A binder for this site on a gammaproteobacterial DsbA family protein faces a mixed chemical problem: it must cover nonpolar patches on helices and loops while accommodating the charged side chains that border them. The starting point was a helical minibinder of 67 residues. All structures and outcomes below were computed, and remain unverified by experiment.

Target sequence: MLRFTLLLLISLFGINTHAADLKQSKSNFIEGKHYQALEAPLINMGAPVVEFMYYGCRACFQLVPAVAEWSHTKKIDVLLVPVHSESAMVEEARLFHTFDVMGVLGKMYEEGFIIVQTDKSKLQGTDRVNSFLDKNGVDKEKFWTVWKSQEVNQRLAGSAALTRQAKIIKTPTFVVHGTYKVDVESLGSVEELFELLNYLVAMQPKSAPVLLKKPG

Starting binder sequence: SKIYKKMDELLELAKDAKDEKDKEKYAKEFRKLMKEVKEDFKKHGFKSKFSSFLKEILSDSSLDFLK

The predicted pose of the binder on its target:
């Protein structure tokens, strides 16, 4: 009788240990301060975490190694969404979506940040873009075909709508389970950011997201 | 650590350089520092010496186009 009770408790303790590992940082995080629930939750994102970024975002670029290591170590997918409106940062967002559709975003993710932040004039005009593509071994004919495609147009309409719906006013911004928008500026360290992301991922989502392709 | 400030400085130097050779030099130095940060996170995880400097990273976080 006591031996079976001990085995049951050991099994429950093991389960609780895994849940506790995901929740170990929750005690210091306050809704309305560190994160807030979206008024209009994002649906069908296909990943538990969405990062809103743009190629001109210095902080986004500097955070790339930490996000990549966290995503890999925790086995938590991060979907990248380029921030833009119908008129602002549209070409940078189109560049991002074009590389993603071509399957070269992993190779070109950092190169997009570098070219935009060091010499954006190299993206002005077909000849300069072709030079940039050539230096990086990207197929120019395929690039321009995808750039003009309906798939990229639909992705642009989607990322503009997501930017508005999530009310993105700064980057990077993380949204967890399509529900919890993180205020990165309320946090003191990269470690504290990922403790909060662990905490929010461990929460039950208000609706189940549909899993899509992992970026990069 | 001062690595994020140095990375920032290298990007500004590359942006402001008038000579293409200098732009490429500063971008190469930036890539070297980025590789160092990647390797440290890979080796030490969130105990990386680069994990504590969020405020220095956030220097350019606002999006004026939403005002």

Each design was compared with its parent, the best binder up to that point. Mutations always refer to the binder, and residues of the target are identified as such.

## Design 1

For L11->H, A14->L and K23->N, predicted binding worsened greatly. The binder adopted a different pose. L11 had rested against target R58 and F61, whereas H11 hydrogen-bonded to target Q62. Position 14 moved from target T118 to R58, while N23 kept the hydrogen bond to the T118 backbone. The rearrangement could not be traced to one mutation.

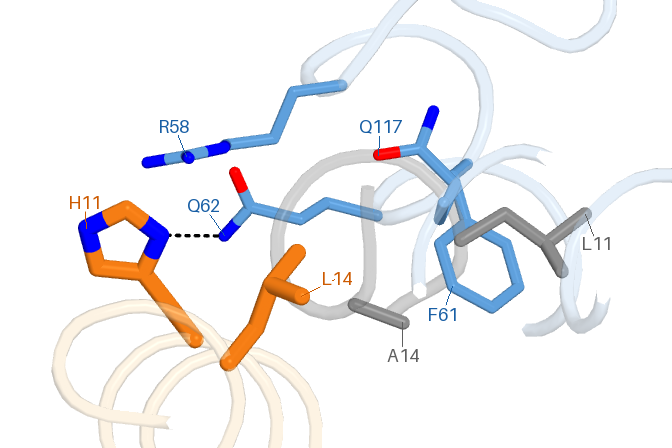
L11->H and A14->L near target R58, F61 and Q62, with the old binder overlaid on the new pose; old side chains are gray, new ones orange and target residues blue. Dashes in these pictures mark polar contacts in a single prediction; only those that persist from model to model count as bonds in the text.

## Design 2

Taken together, E12->D, K38->L and K42->F were a predicted setback. D12 preserved the salt bridge to target R58, and F42 reached target A68, E69 and H72. L38 still touched target P65 but could not pair with target E110 as the lysine had, a plausible cost.

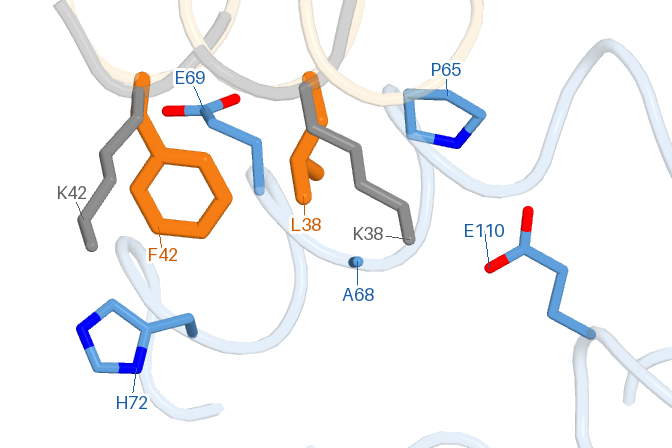
K42->F and K38->L near target P65, E69, H72 and E110.

## Design 3

E20->H, K38->F and L54->P sharply weakened predicted affinity. No reliable pose emerged. The mutations removed the side chains that had paired with target K122 and E110, and a proline at 54 may have distorted helix 3 where it met target V184 and L187.

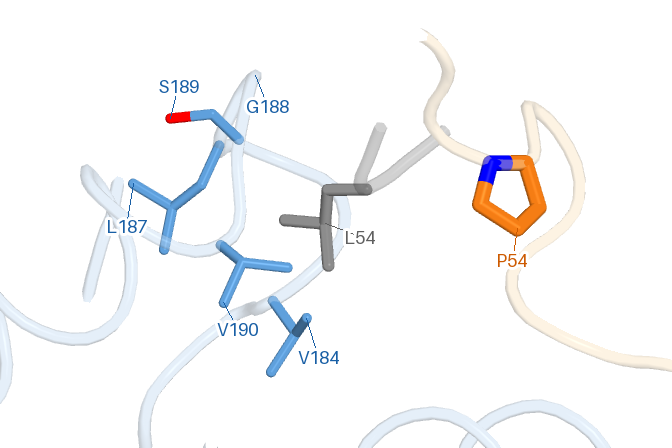
L54->P, overlaid on the parent's pose, near target V184, L187 and V190.

## Design 4

With D60->N, L63->R and K67->R, predicted binding moved upward. Loop residue L63 had lain along target Y54 and I169 to T171. R63 instead formed a salt bridge with target E185, which may have outweighed its proximity to the positive target K170. N60 only grazed the target, and R67 made no lasting contact. All three were carried forward.

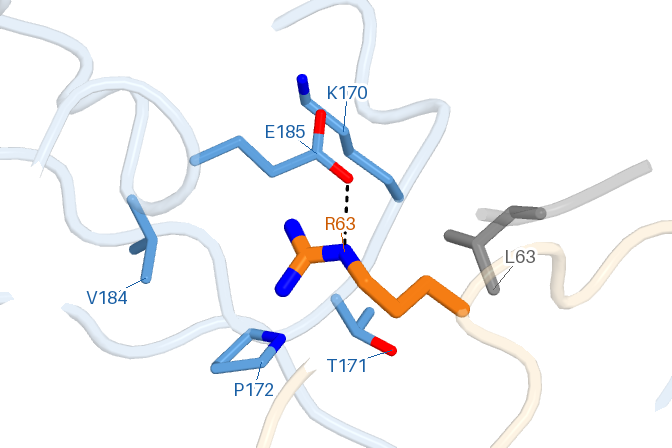
L63->R near target K170, T171 and E185, with the old binder overlaid on the new pose.

## Design 5

For D8->T, F41->L and S52->Y, modelled binding worsened. T8 traded a salt bridge with target R58 for a hydrogen bond to target Q62. L41 stayed near target A66 and E69 but no longer reached V190, suggesting that the larger ring spanned this surface better. Y52, like the serine, scarcely made contact.

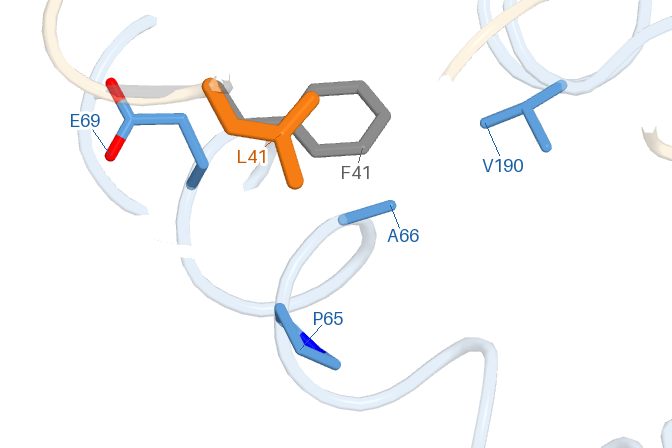
F41->L near target P65, A66, E69 and V190.

## Design 6

The combination of D8->E, L54->M and N60->S was a computed setback. E8 retained the salt bridge to target R58, and S60 lost only a marginal contact. M54 gained target G188 and L193 but left target L63, V184 and L187, so branched leucine probably fitted this nonpolar patch better.

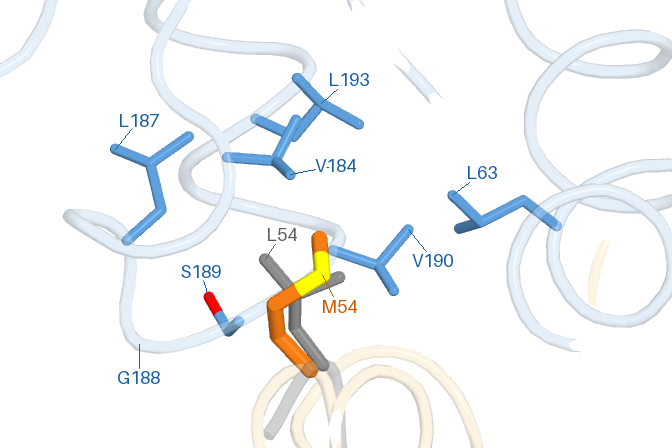
L54->M near target L63, V184, L187 and L193.

## Design 7

K38->F, S51->T and L54->Y greatly weakened expected affinity. F38 gave up the salt bridge to target E110, and T51 lacked the serine's hydrogen bonds to the backbone of target V190 and E191. The bulkier Y54 hydrogen-bonded to the backbone of target V184 but lost target L63. Any of these losses could have contributed.

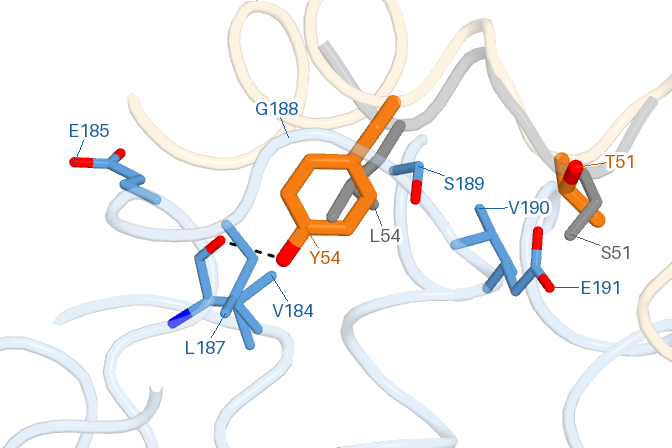
L54->Y and S51->T near target V184, L187, V190 and E191.

## Design 8

With A14->P, F46->L and N60->H, the predicted direction was downward. P14 lost contact with target T118 and may have disturbed helix 1, since the hydrogen bonds from binder Y4 and K23 also disappeared. L46 kept target F194 but exchanged W70 for E191. H60 had no persistent partner.

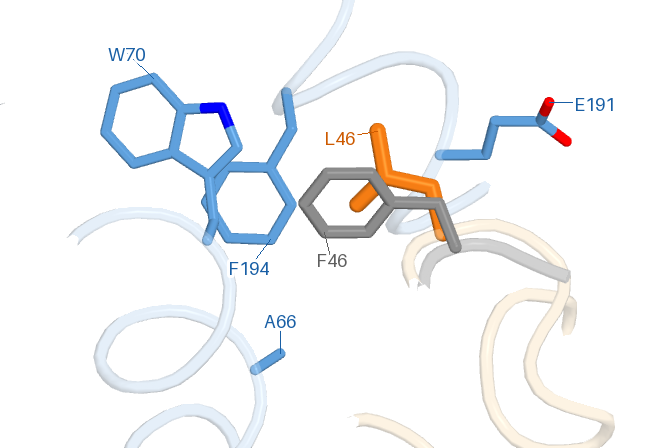
F46->L near target W70, E191 and F194.

## Design 9

For E12->D, A27->L and F46->I, predicted binding improved. L27, in helix 2, reached target I114, a nonpolar contact that alanine had been too short to make. I46 kept target W70 and F194 and added E191, while D12 still paired with target R58. E12->D had also appeared in the poorer design 2, making the other mutations likelier sources of the gain. All three were retained.

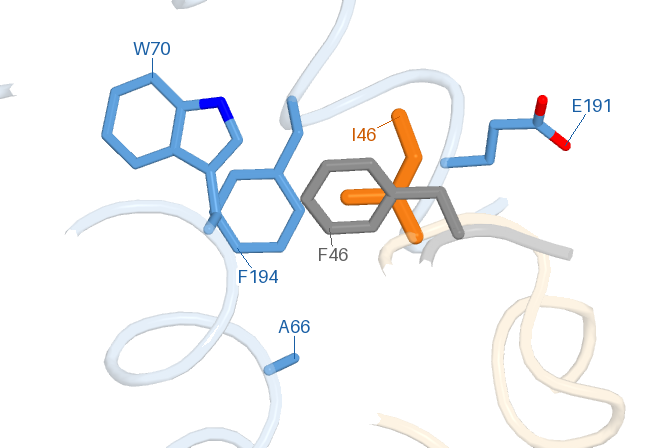
F46->I near target W70, E191 and F194.

## Design 10

Together, K23->A, F41->R and F65->H were a modelled setback. A23 could not hydrogen-bond to the backbone of target T118, and R41 lost target E69 and V190. F65 had nestled among target Y54, V83, M89 and I168 to T171, but H65 only brushed this site, probably being too polar for it.

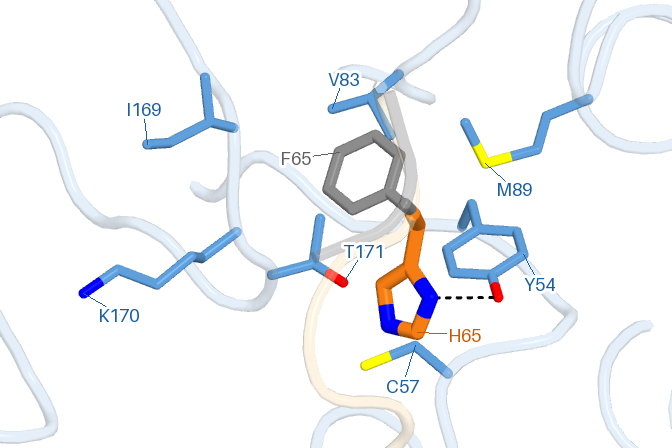
F65->H near target Y54, V83, M89 and I169.

## Design 11

L11->I, K15->N and D16->T left predicted affinity essentially as it was. I11 exchanged target F61 for Q117, and T16 lost the salt bridge to target K120. N15 gained a hydrogen bond to the backbone of target Q117, so gains and losses may have balanced. The parent was kept.

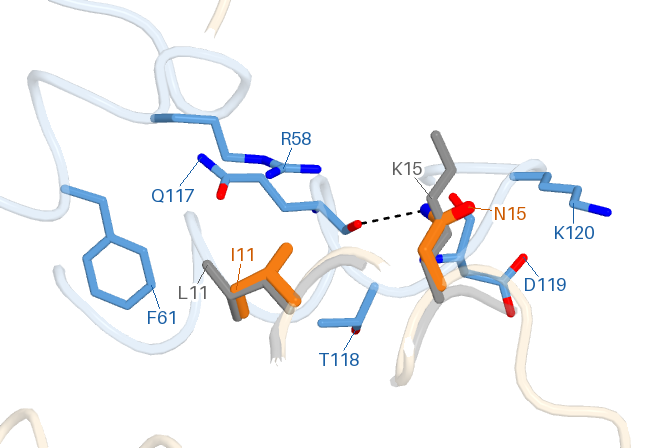
K15->N and L11->I near target F61, Q117 and T118.

## Design 12

With M7->F, K38->L and I57->A, computed binding moved downward. F7 added packing against target R58, F61 and Q62. However, L38 again forfeited the pairing with target E110, and the small A57 kept only target A59, losing Q62 and L63. These losses apparently outweighed the added ring.

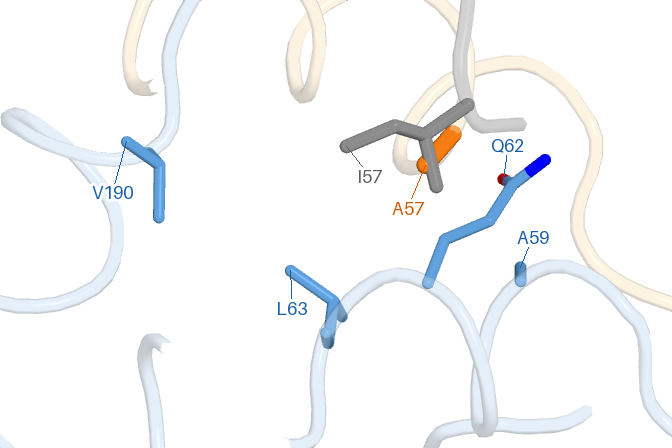
I57->A near target A59, Q62 and L63.

## Design 13

For K15->E, F41->H and S52->H, expected binding worsened. E15 kept the lysine's neighbors, target T118 and K120, and H52 remained peripheral. H41 lost target P65 and V190, consistent with this position favoring a large nonpolar ring.

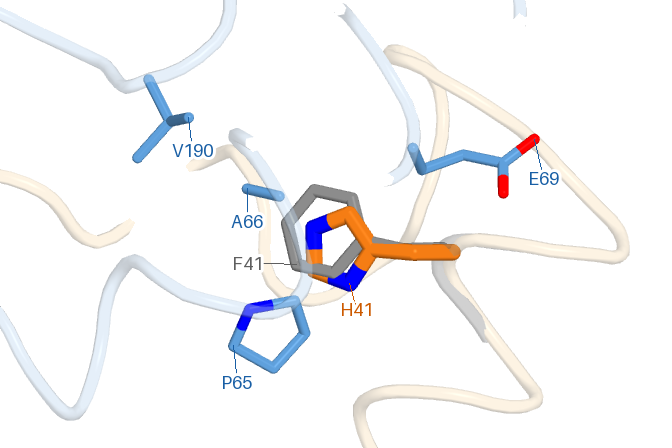
F41->H near target P65, A66, E69 and V190.

## Design 14

The set D12->L, R31->Y and F41->R was a large predicted setback. The binder could not be placed with confidence. It had lost the charges that paired with target R58 and E111, along with the phenyl ring at 41. F41->R had left a pose intact in design 10, so the missing salt bridges may have compounded the damage.

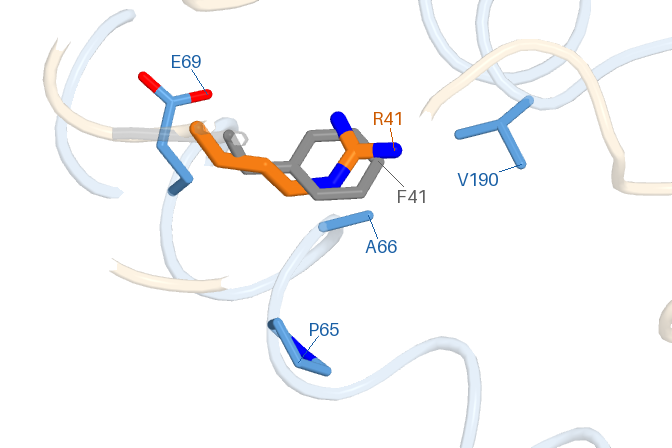
F41->R near target P65, A66, E69 and V190.

## Design 15

F41->P, S61->F and R63->Y strongly weakened modelled affinity. The pose shifted. P41 touched only target E69 and probably disrupted helix 2. F61 of the binder settled against target I169 to T171, but Y63 made no stable contact in place of the salt bridge to target E185.

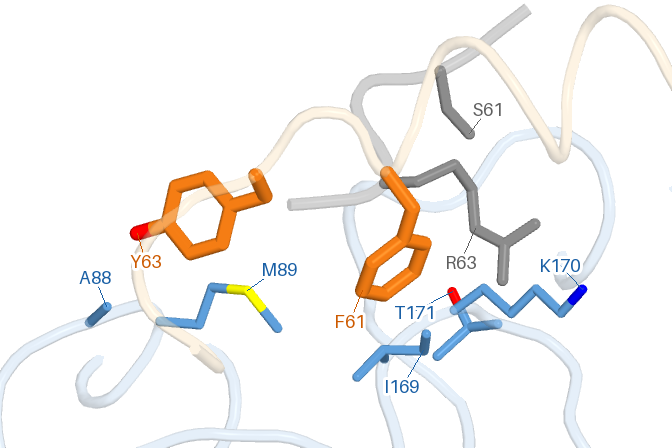
S61->F and R63->Y near target I169, K170 and T171, with the old binder overlaid on the new pose.

## Design 16

With K2->S, Y4->F and M34->F, the predicted direction was upward. S2 stayed clear of the target, and F4 preserved the packing and backbone hydrogen bond with target Q62. F34 kept the methionine's contacts with target F61 and P65 and extended to V64 and E110. This broader coverage was the likeliest explanation, although it was not tested alone. All three were carried forward.

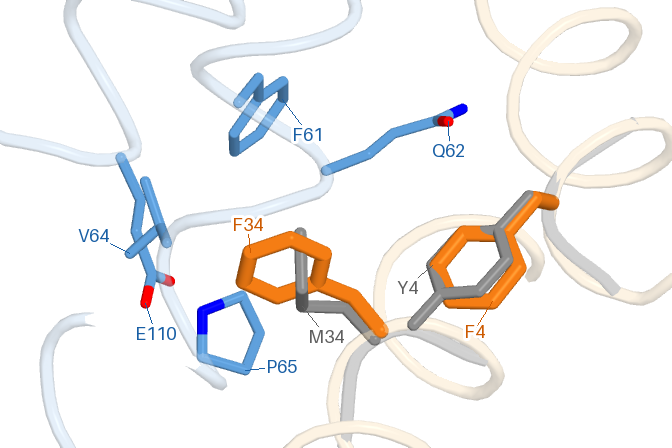
M34->F and Y4->F near target F61, Q62, V64 and P65.

## Design 17

For M7->Q, A14->N and L66->Y, predicted binding held. Q7 hydrogen-bonded to target Q62, N14 stayed against target T118, and Y66 packed against target I169. These contacts may have been offset by losses elsewhere, including binder L11 leaving target F61 and binder E24 separating from target K135. The parent was kept.

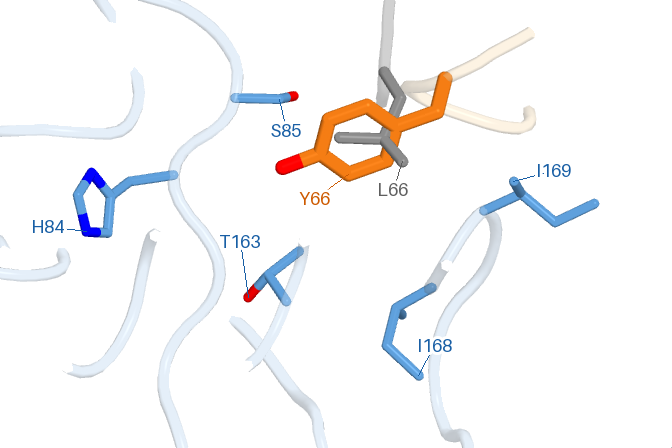
L66->Y near target T163, I168 and I169.

## Final binder and interface preferences

Design 16, which combined its own mutations with those of designs 4 and 9, was the best overall. It had a confidently modelled interface and was predicted to bind far better than the starting binder.

Final binder sequence: SSIFKKMDELLDLAKDAKDEKDKEKYLKEFRKLFKEVKEDFKKHGIKSKFSSFLKEILSNSSRDFLR

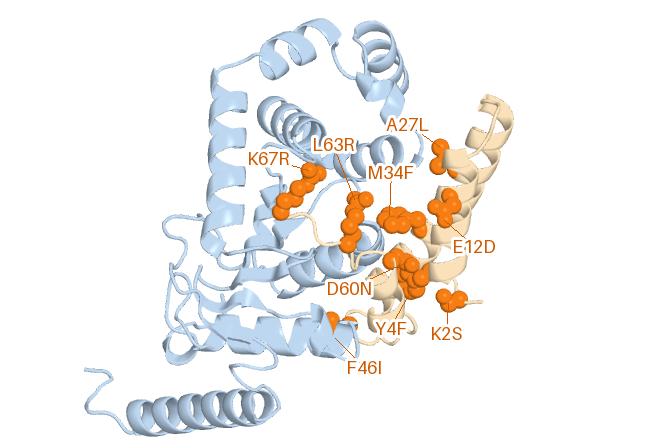
The final complex, with the target pale blue, the binder pale orange and side chains that differ from the start shown as orange spheres.

Because mutations came in groups, the preferences at individual positions were inferred. The predictions favored a nonpolar face on binder helix 2: L27 and F30 against target I114, F30 and F34 against target F61, and F41 spanning target P65 to V190. Beyond that helix, they favored branched aliphatic side chains, with I46 on target F194, L54 on target L187 and V190, and I57 on target A59 and L63. Binder F65 supplied a nonpolar ring beside target V83, M89 and I168.

Around this core, the predictions favored complementary charges: acidic binder residues at 8 and 12 for target R58, and basic ones at 31 and 38 for target E111 and E110. Binder K23 and S51 added hydrogen bonds to the target backbone. R63 arrived with a predicted gain, but its salt bridge was not among the final contacts, leaving its role uncertain.

The changes to avoid, on these predictions, were prolines in the helices, replacement of F41 or L54, a polar ring at 65, a small side chain at 57, and removal of the charges that paired with target R58, E110 and E111.